The site on Group-specific protein, from Bacillus, poses a problem of mixed chemistry. Its helices and loops set leucine, isoleucine and tyrosine side chains among lysines, glutamates and asparagines. A binder has to cover nonpolar surface while making up for the water it strips from nearby polar groups.

The target sequence, possibly one domain of the protein, is: MPKKKIEDFLTDSEKEELIENYKCLREARTKREANHFGEVVNHLLNKAKKRIIEDAGIPDENAATIQTKRKALF

The starting binder, a 116-residue nanobody (VHH), is: EVQLVESGGGLVQAGGSLRLSCAASGSVSNILTVGWYRQAPGKQRVVVASIFISGSLEYSNSVKGRFTISRDNAKNTVYLQMNSLKPEDTAVYYCWLFKFPFEEYWGQGTQVTVSS

Structure prediction before any mutation:
């Protein structure tokens, strides 16, 4: 069980940004808006996960990269 | 509260394939990301693949082109199709789910052993 949580790798400002953009995603009226807010949430989560990797000293072979592909929303 | 149950692990020869399943139950709304981590003996738990709420996919560099993550929302189940398996893929594979705002859930893990 990891001792540090993904939340620990976000600044207070980034947490606020994640929360606000998730709320906006839930209230989005268009696909374009939903895509925008979803990508902001994804970006923040990717930042935290990258910081976990760097903190743990994990080799590049286990590093992850995001593929911009067809959406799997729903 | 979310419960995650993995299945599909086992012993397989190098070059073989396995499909892991992770069934999620409980309060499965507001999920920001789901995915798979693995832990090899004596190593730290590391990400294998994940699906973000935006629909974007993430793969570790060591599994790109060999593993495919997918999900079936009707069944609340996430899959990891593992092809071209190598001995270095031997690990306990854990399902992981991150729920808004900052709730993490882990499965108990399923062992994957790849013999040469």
């Amino acid at each position: 069980m990891p001792k540090k949580k993904i939340e620990d790798f976000l600044t207070d400002s980034e947490k606020e940004e994640l929360i606000e953009n998730y709320k906006c995603l839930r209230e989005a009226r268009t696909k374009r808006e939903a895509n925008h807010f979803g990508e902001v949430v994804n970006h923040l989560l990717n930042k935290a996960k990258k910081r976990i990797i760097e903190d743990a000293g994990i080799p590049d072979e286990n590093a992850a990269t995001i593929q911009t592909k067809r959406k799997a929303l729903f | 509260e979310v419960q995650l149950v993995e299945s599909g692990g086992g012993l397989v020869q190098a070059g073989g394939s396995l499909r892991l399943s992770c069934a999620a139950s409980g309060s499965v709304s507001n999920i920001l990301t789901v995915g798979w981590y693995r832990q090899a003996p004596g190593k730290q738990r590391v990400v294998v693949a994940s699906i973000f709420i935006s629909g974007s996919l993430e793969y570790s560099n060591s599994v790109k082109g060999r593993f495919t993550i997918s999900r079936d929302n009707a069944k609340n189940t996430v899959y990891l199709q593992m092809n071209s398996l190598k001995p270095e893929d031997t690990a306990v594979y854990y399902c992981w789910l991150f729920k808004f705002p900052f709730e993490e859930y882990w499965g108990q893990g399923t062992q994957v052993t790849v013999s040469s």

All structures and verdicts on binding here come from computation, not experiment. Residues are numbered sequentially along each chain, without an antibody numbering scheme. Each candidate is built on and compared with the template, the best design so far. The first template is the starting nanobody, which the prediction cannot place on the target with confidence.

## Candidate 1

T33V + I53M + G55D removes a hydroxyl from CDR1 and puts a flexible side chain and an acid into CDR2. The old residues have no dependable contacts. The candidate scores below the template, and its placement is just as uncertain, so no substitution can be singled out.

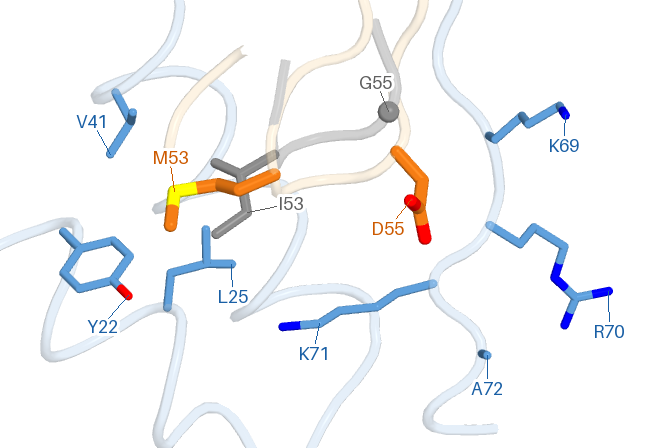
I53M and G55D with target Y22, L25, V41 and K69 to A72; close-ups show old side chains in gray, new ones in orange and target residues in blue. Only one of the repeated predictions is pictured each time, with dashes for its possible hydrogen bonds; some don't hold up in repeat predictions, and the text doesn't count them.

## Candidate 2

L32G + F52L + G55R strips a side chain from CDR1, and in CDR2 replaces a ring and adds a positive charge, all at positions without known partners. This combination ranks lower. No reliable binding geometry emerges to explain why.

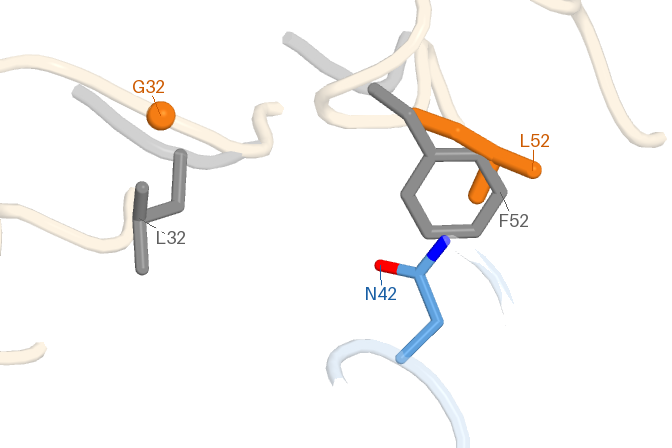
F52L and L32G with target N42, the old binder superposed on the new pose.

## Candidate 3

N30L exchanges a CDR1 amide, whose partners are undefined, for a hydrocarbon of similar size. It scores below the template and remains unplaced. Losing a hydrogen-bonding group may matter, but no trustworthy contact shows it.

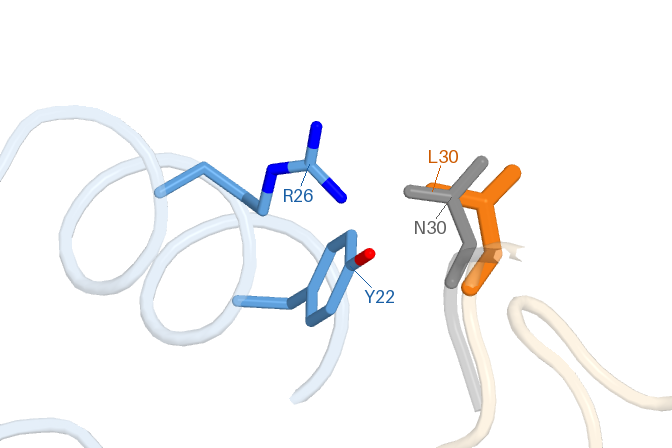
N30L with target Y22 and R26.

## Candidate 4

N30L + L32Y + F100M adds a ring to CDR1 and removes one from CDR3, again with no established contacts to lose. The result ranks lower, still without a credible pose. Since N30L also falls short alone, this says little about the other two substitutions.

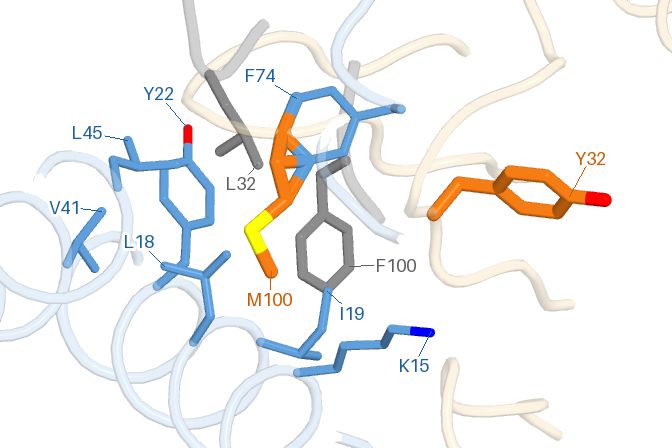
F100M and L32Y with target K15, L18, I19, Y22, V41, L45 and F74.

## Candidate 5

I53L moves the branch point of a CDR2 side chain that has no assigned partner. Conservative as it is, the substitution scores below the template. Shape could matter here, though the complex is too uncertain to tell.

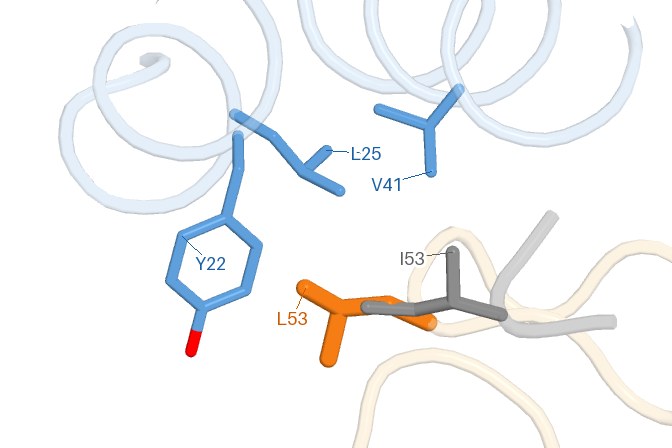
I53L with target Y22, L25 and V41.

## Candidate 6

F100T replaces a CDR3 ring, so far without defined contacts, with a small polar side chain. The candidate ranks lower and finds no dependable position. Reduced nonpolar surface is a possible cause.

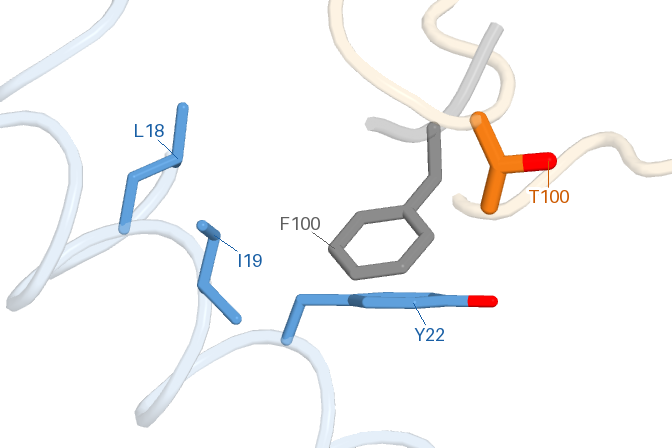
F100T with target L18, I19 and Y22.

## Candidate 7

F102P removes another CDR3 ring with no settled partners and constrains the backbone. The score falls below the template's. With the binder still unplaced, lost packing cannot be distinguished from an altered loop.

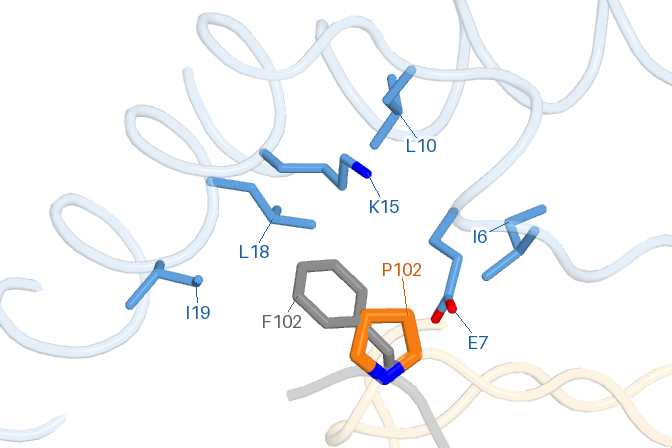
F102P with target I6, E7, L10, K15, L18 and I19.

## Candidate 8

Y59F removes the hydroxyl from a CDR2 tyrosine that has no reliable contacts. The candidate ranks far higher and becomes the template. The binder now has a defined pose, in which the backbone of F59 hydrogen-bonds to the backbone of T65 in a target loop. Tyrosine could make the same bond, so this contact does not explain the large gain.

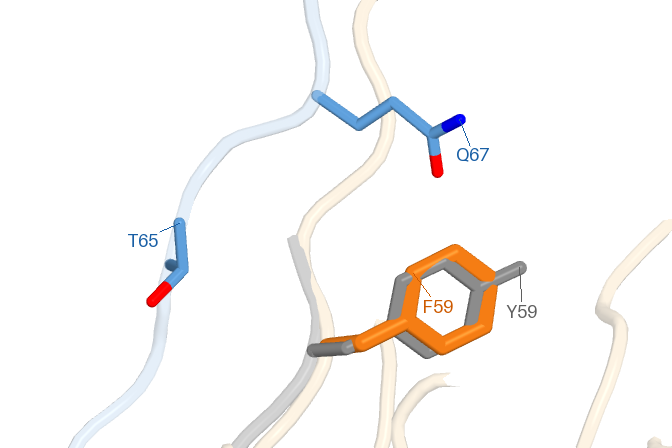
Y59F with target T65 and Q67.

## Candidate 9

T33E puts an acid into CDR1, where the threonine only grazes target L45. It scores above the template and is carried forward. E33 forms a salt bridge with target K49, while binder E104 loses its packing against target K5. Glutamate's reach and negative charge probably turn a marginal position into a useful partner for the helical lysine.

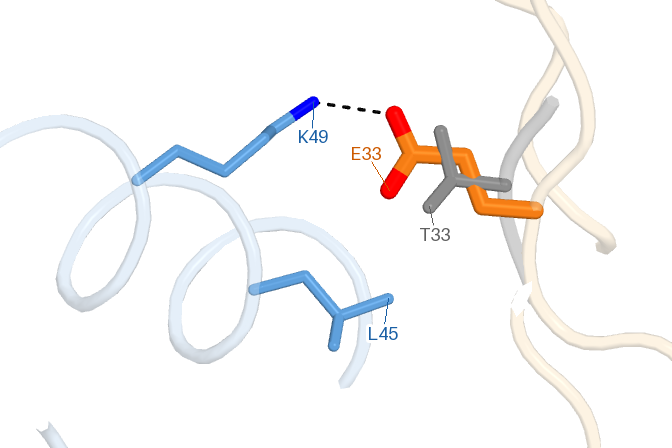
T33E with target L45 and K49.

## Candidate 10

S54N lengthens a CDR2 side chain that rests against target G38. It ranks about level, so the template stays. N54 hydrogen-bonds to target N42, but binder F52 no longer packs against target N46. The gain and loss may offset each other.

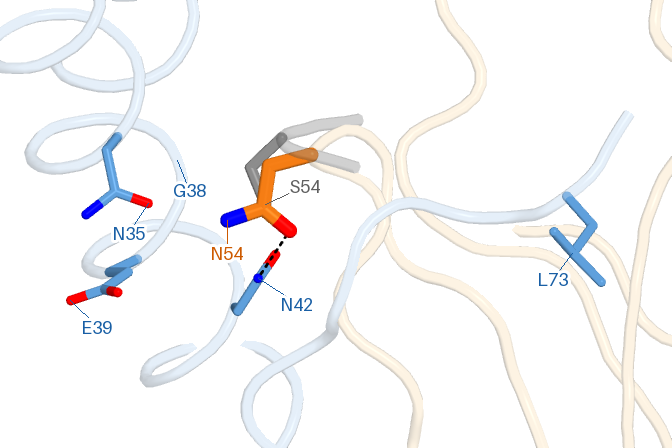
S54N with target N35, G38, E39 and N42.

## Candidate 11

S50D + E58D + F102I alters both CDR2 and CDR3. S50 brushes target K49, E58 forms a salt bridge with that lysine, and F102 lies against target E7, K15, L18 and I19. The candidate scores far below the template and can no longer be placed reliably. A shorter acid may miss K49, the added charge may crowd its neighbors, and isoleucine may underfill the ring's site, but these effects cannot be separated.

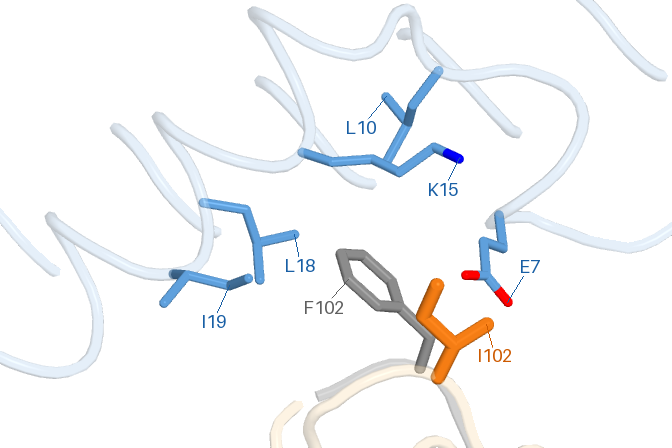
F102I with target E7, L10, K15, L18 and I19, the variant superposed on the template's pose.

## Candidate 12

F52D puts a small acid in place of a CDR2 ring that packs on target N42, L45 and N46. The ranking is essentially unchanged, and the template is kept. D52 touches and hydrogen-bonds to N42. Binder L32 picks up target L45, while binder S54 leaves target G38. The ring appears dispensable, perhaps because this partly polar patch accepts a hydrogen bond instead.

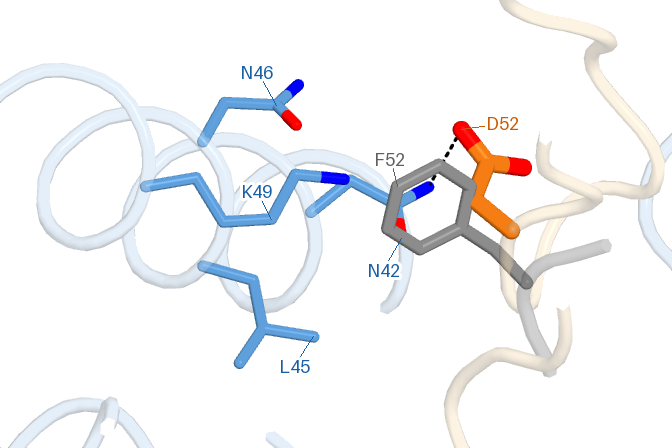
F52D with target N42, L45, N46 and K49.

## Candidate 13

N30D + F52D + S54N joins the two CDR2 substitutions tried singly with a new acid in CDR1. In the template, N30 packs on target Y22 and hydrogen-bonds to Y22 and R26. F52 covers target N42, L45 and N46, and S54 meets target G38. The candidate ranks higher, and all three substitutions enter the template.

D30 keeps the Y22 contacts and forms a salt bridge with R26. D52 hydrogen-bonds to N42, while N54 lies on G38 and bonds to the backbone of target N35. Binder I53, W96 and F102 gain packing on target G38, I6 and L10 respectively, although binder E58 loses its salt bridge to K49. Polar groups finding separate partners may seat the binder better, but this comparison alone credits no single substitution.

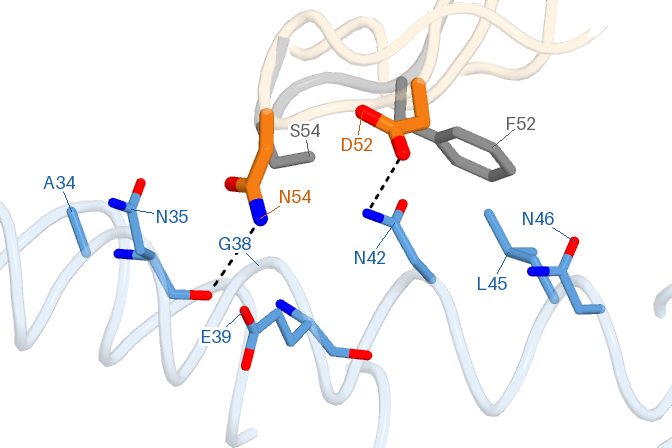
S54N and F52D with target N35, G38, N42, L45 and N46.

## Candidate 14

I53Y + F100Y + F102N makes three hydrophobic positions more polar. I53 in CDR2 packs on target Y22, L25 and G38. In CDR3, F100 covers target L18, I19 and Y22, and F102 spans E7, L10, K15, L18 and I19. The result ranks far lower, and the pose becomes unreliable. Burying polar groups on this largely nonpolar face is a likely cost, as is extra bulk at position 53, though their shares are unknown.

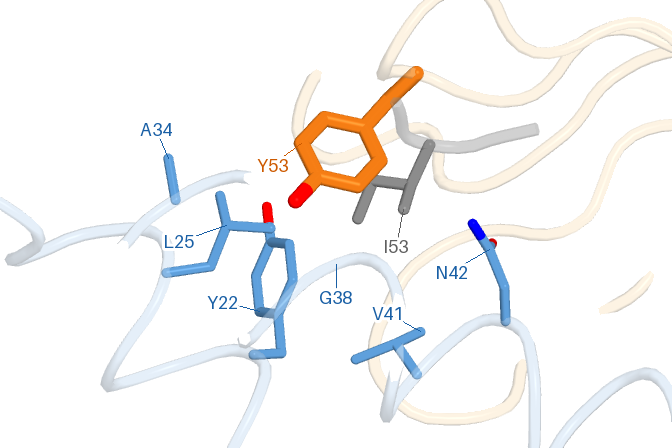
I53Y with target Y22, L25, G38 and V41, the variant superposed on the template's pose.

## Candidate 15

F102Q changes only the CDR3 ring lying across target E7, L10, K15, L18 and I19. It scores far below the template, with no dependable pose left. This isolates position 102 as important, probably because a flexible amide cannot replace a broad hydrophobic surface against the target's leucines and isoleucine.

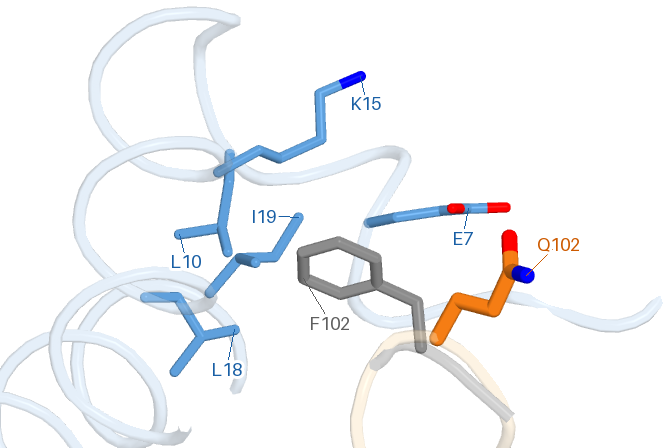
F102Q with target E7, L10, K15, L18 and I19.

## Candidate 16

F102L offers the same target patch a smaller side chain that is still nonpolar. The candidate ranks lower, though it keeps a pose. L102 touches E7, K15 and L18 but misses L10 and I19. Nearby, binder P101 picks up I19, and F100 trades L18 for target K23. The milder decline than with glutamine suggests that hydrophobicity does part of the job and the ring's size and shape do the rest.

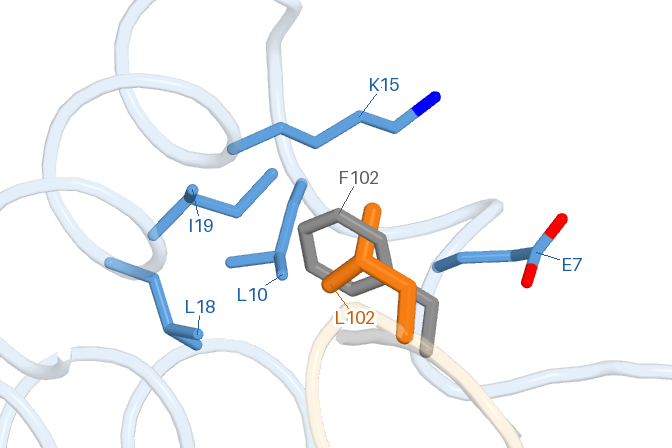
F102L with target E7, L10, K15, L18 and I19.

## Candidate 17

E33K + F98R + E104M removes two acids and adds two bases. E33 in CDR1 pairs with target K49. In CDR3, F98 packs on target I6 and L45, and E104 touches I6 and hydrogen-bonds to its backbone. The candidate scores far below the template.

The pose shifts, with K33 close to the like-charged K49. R98 still touches I6 and L45, but M104 holds no steady contact. Binder W96 loses I6 and K49, and F102 loses L10. Repulsion at K49 would fit the earlier benefit of T33E, although the other substitutions may also contribute.

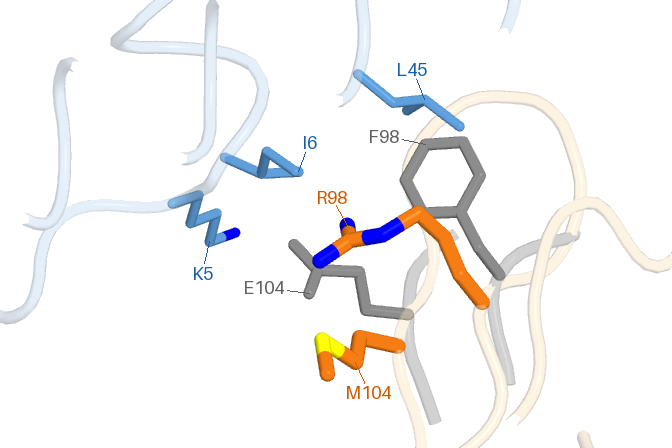
F98R and E104M with target K5, I6 and L45.

## Candidate 18

D30N restores the original amide in CDR1, where the aspartate packs on and hydrogen-bonds to target Y22 and pairs with R26. The score is about the same, and the template retains D30. N30 preserves both interactions with Y22 and gives up the salt bridge. That charge pair therefore seems to add little, which points to F52D and S54N together as the likelier source of candidate 13's gain.

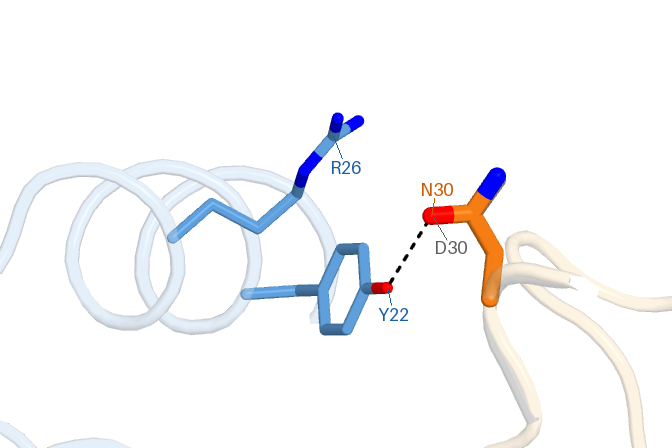
D30N with target Y22 and R26.

## Candidate 19

L32Y + I53S + E104V touches all three CDRs. L32 rests on target Y22, I53 packs on Y22, L25 and G38, and E104 packs on target I6 and bonds to its backbone. This candidate ranks far lower and has no trustworthy placement. Crowding by tyrosine, a gap left by serine and loss of the glutamate's hydrogen bond are all plausible causes, and none is isolated.

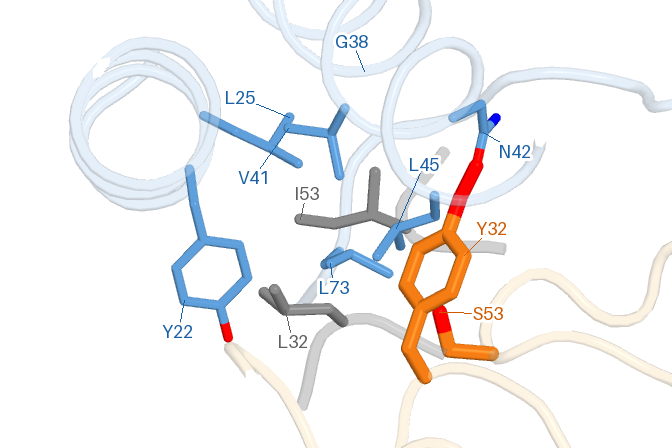
L32Y and I53S with target Y22, L25, G38, V41, N42 and L45.

## The design and its target

The best design overall is candidate 13, carrying N30D + T33E + F52D + S54N + Y59F. It ranks far higher than the starting nanobody, and its predicted interface is confident.

Its sequence is: EVQLVESGGGLVQAGGSLRLSCAASGSVSDILEVGWYRQAPGKQRVVVASIDINGSLEFSNSVKGRFTISRDNAKNTVYLQMNSLKPEDTAVYYCWLFKFPFEEYWGQGTQVTVSS

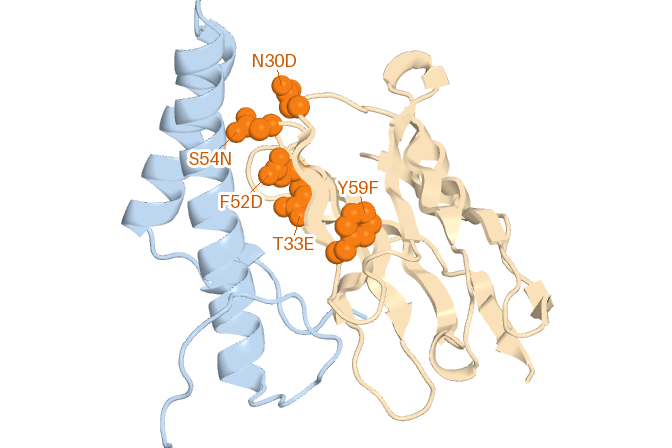
The whole final complex, with the target in pale blue, the binder in pale orange and side chains that differ from the start as orange spheres.

The predictions favor a hydrophobic center flanked by matched polar groups. The clearest need is a large nonpolar ring at binder position 102, covering target E7, L10, K15, L18 and I19. F100 continues that surface toward target Y22, where binder L32 and I53 also pack. W96 and F98 cover target I6 and reach K49 and L45 respectively, while E104 bonds to the I6 backbone. Evidence for these supporting residues is weaker, coming from modelled contacts, combined substitutions or designs without a reliable pose. Framework residues Q44, V47 and W106 touch target I58, A64 and P2 respectively, and remain untested.

Among the polar positions, the predictions favor glutamate at 33 opposite target K49, and D52 together with N54 for hydrogen bonds to target N42 and the N35 backbone. Position 30 accepts either aspartate or asparagine against target Y22. F59 is worth keeping for its large computed benefit, although the contacts leave that unexplained. The predictions argue against smaller or polar side chains at 102 and, less firmly, against a positive charge facing K49 or changing several packing residues at once.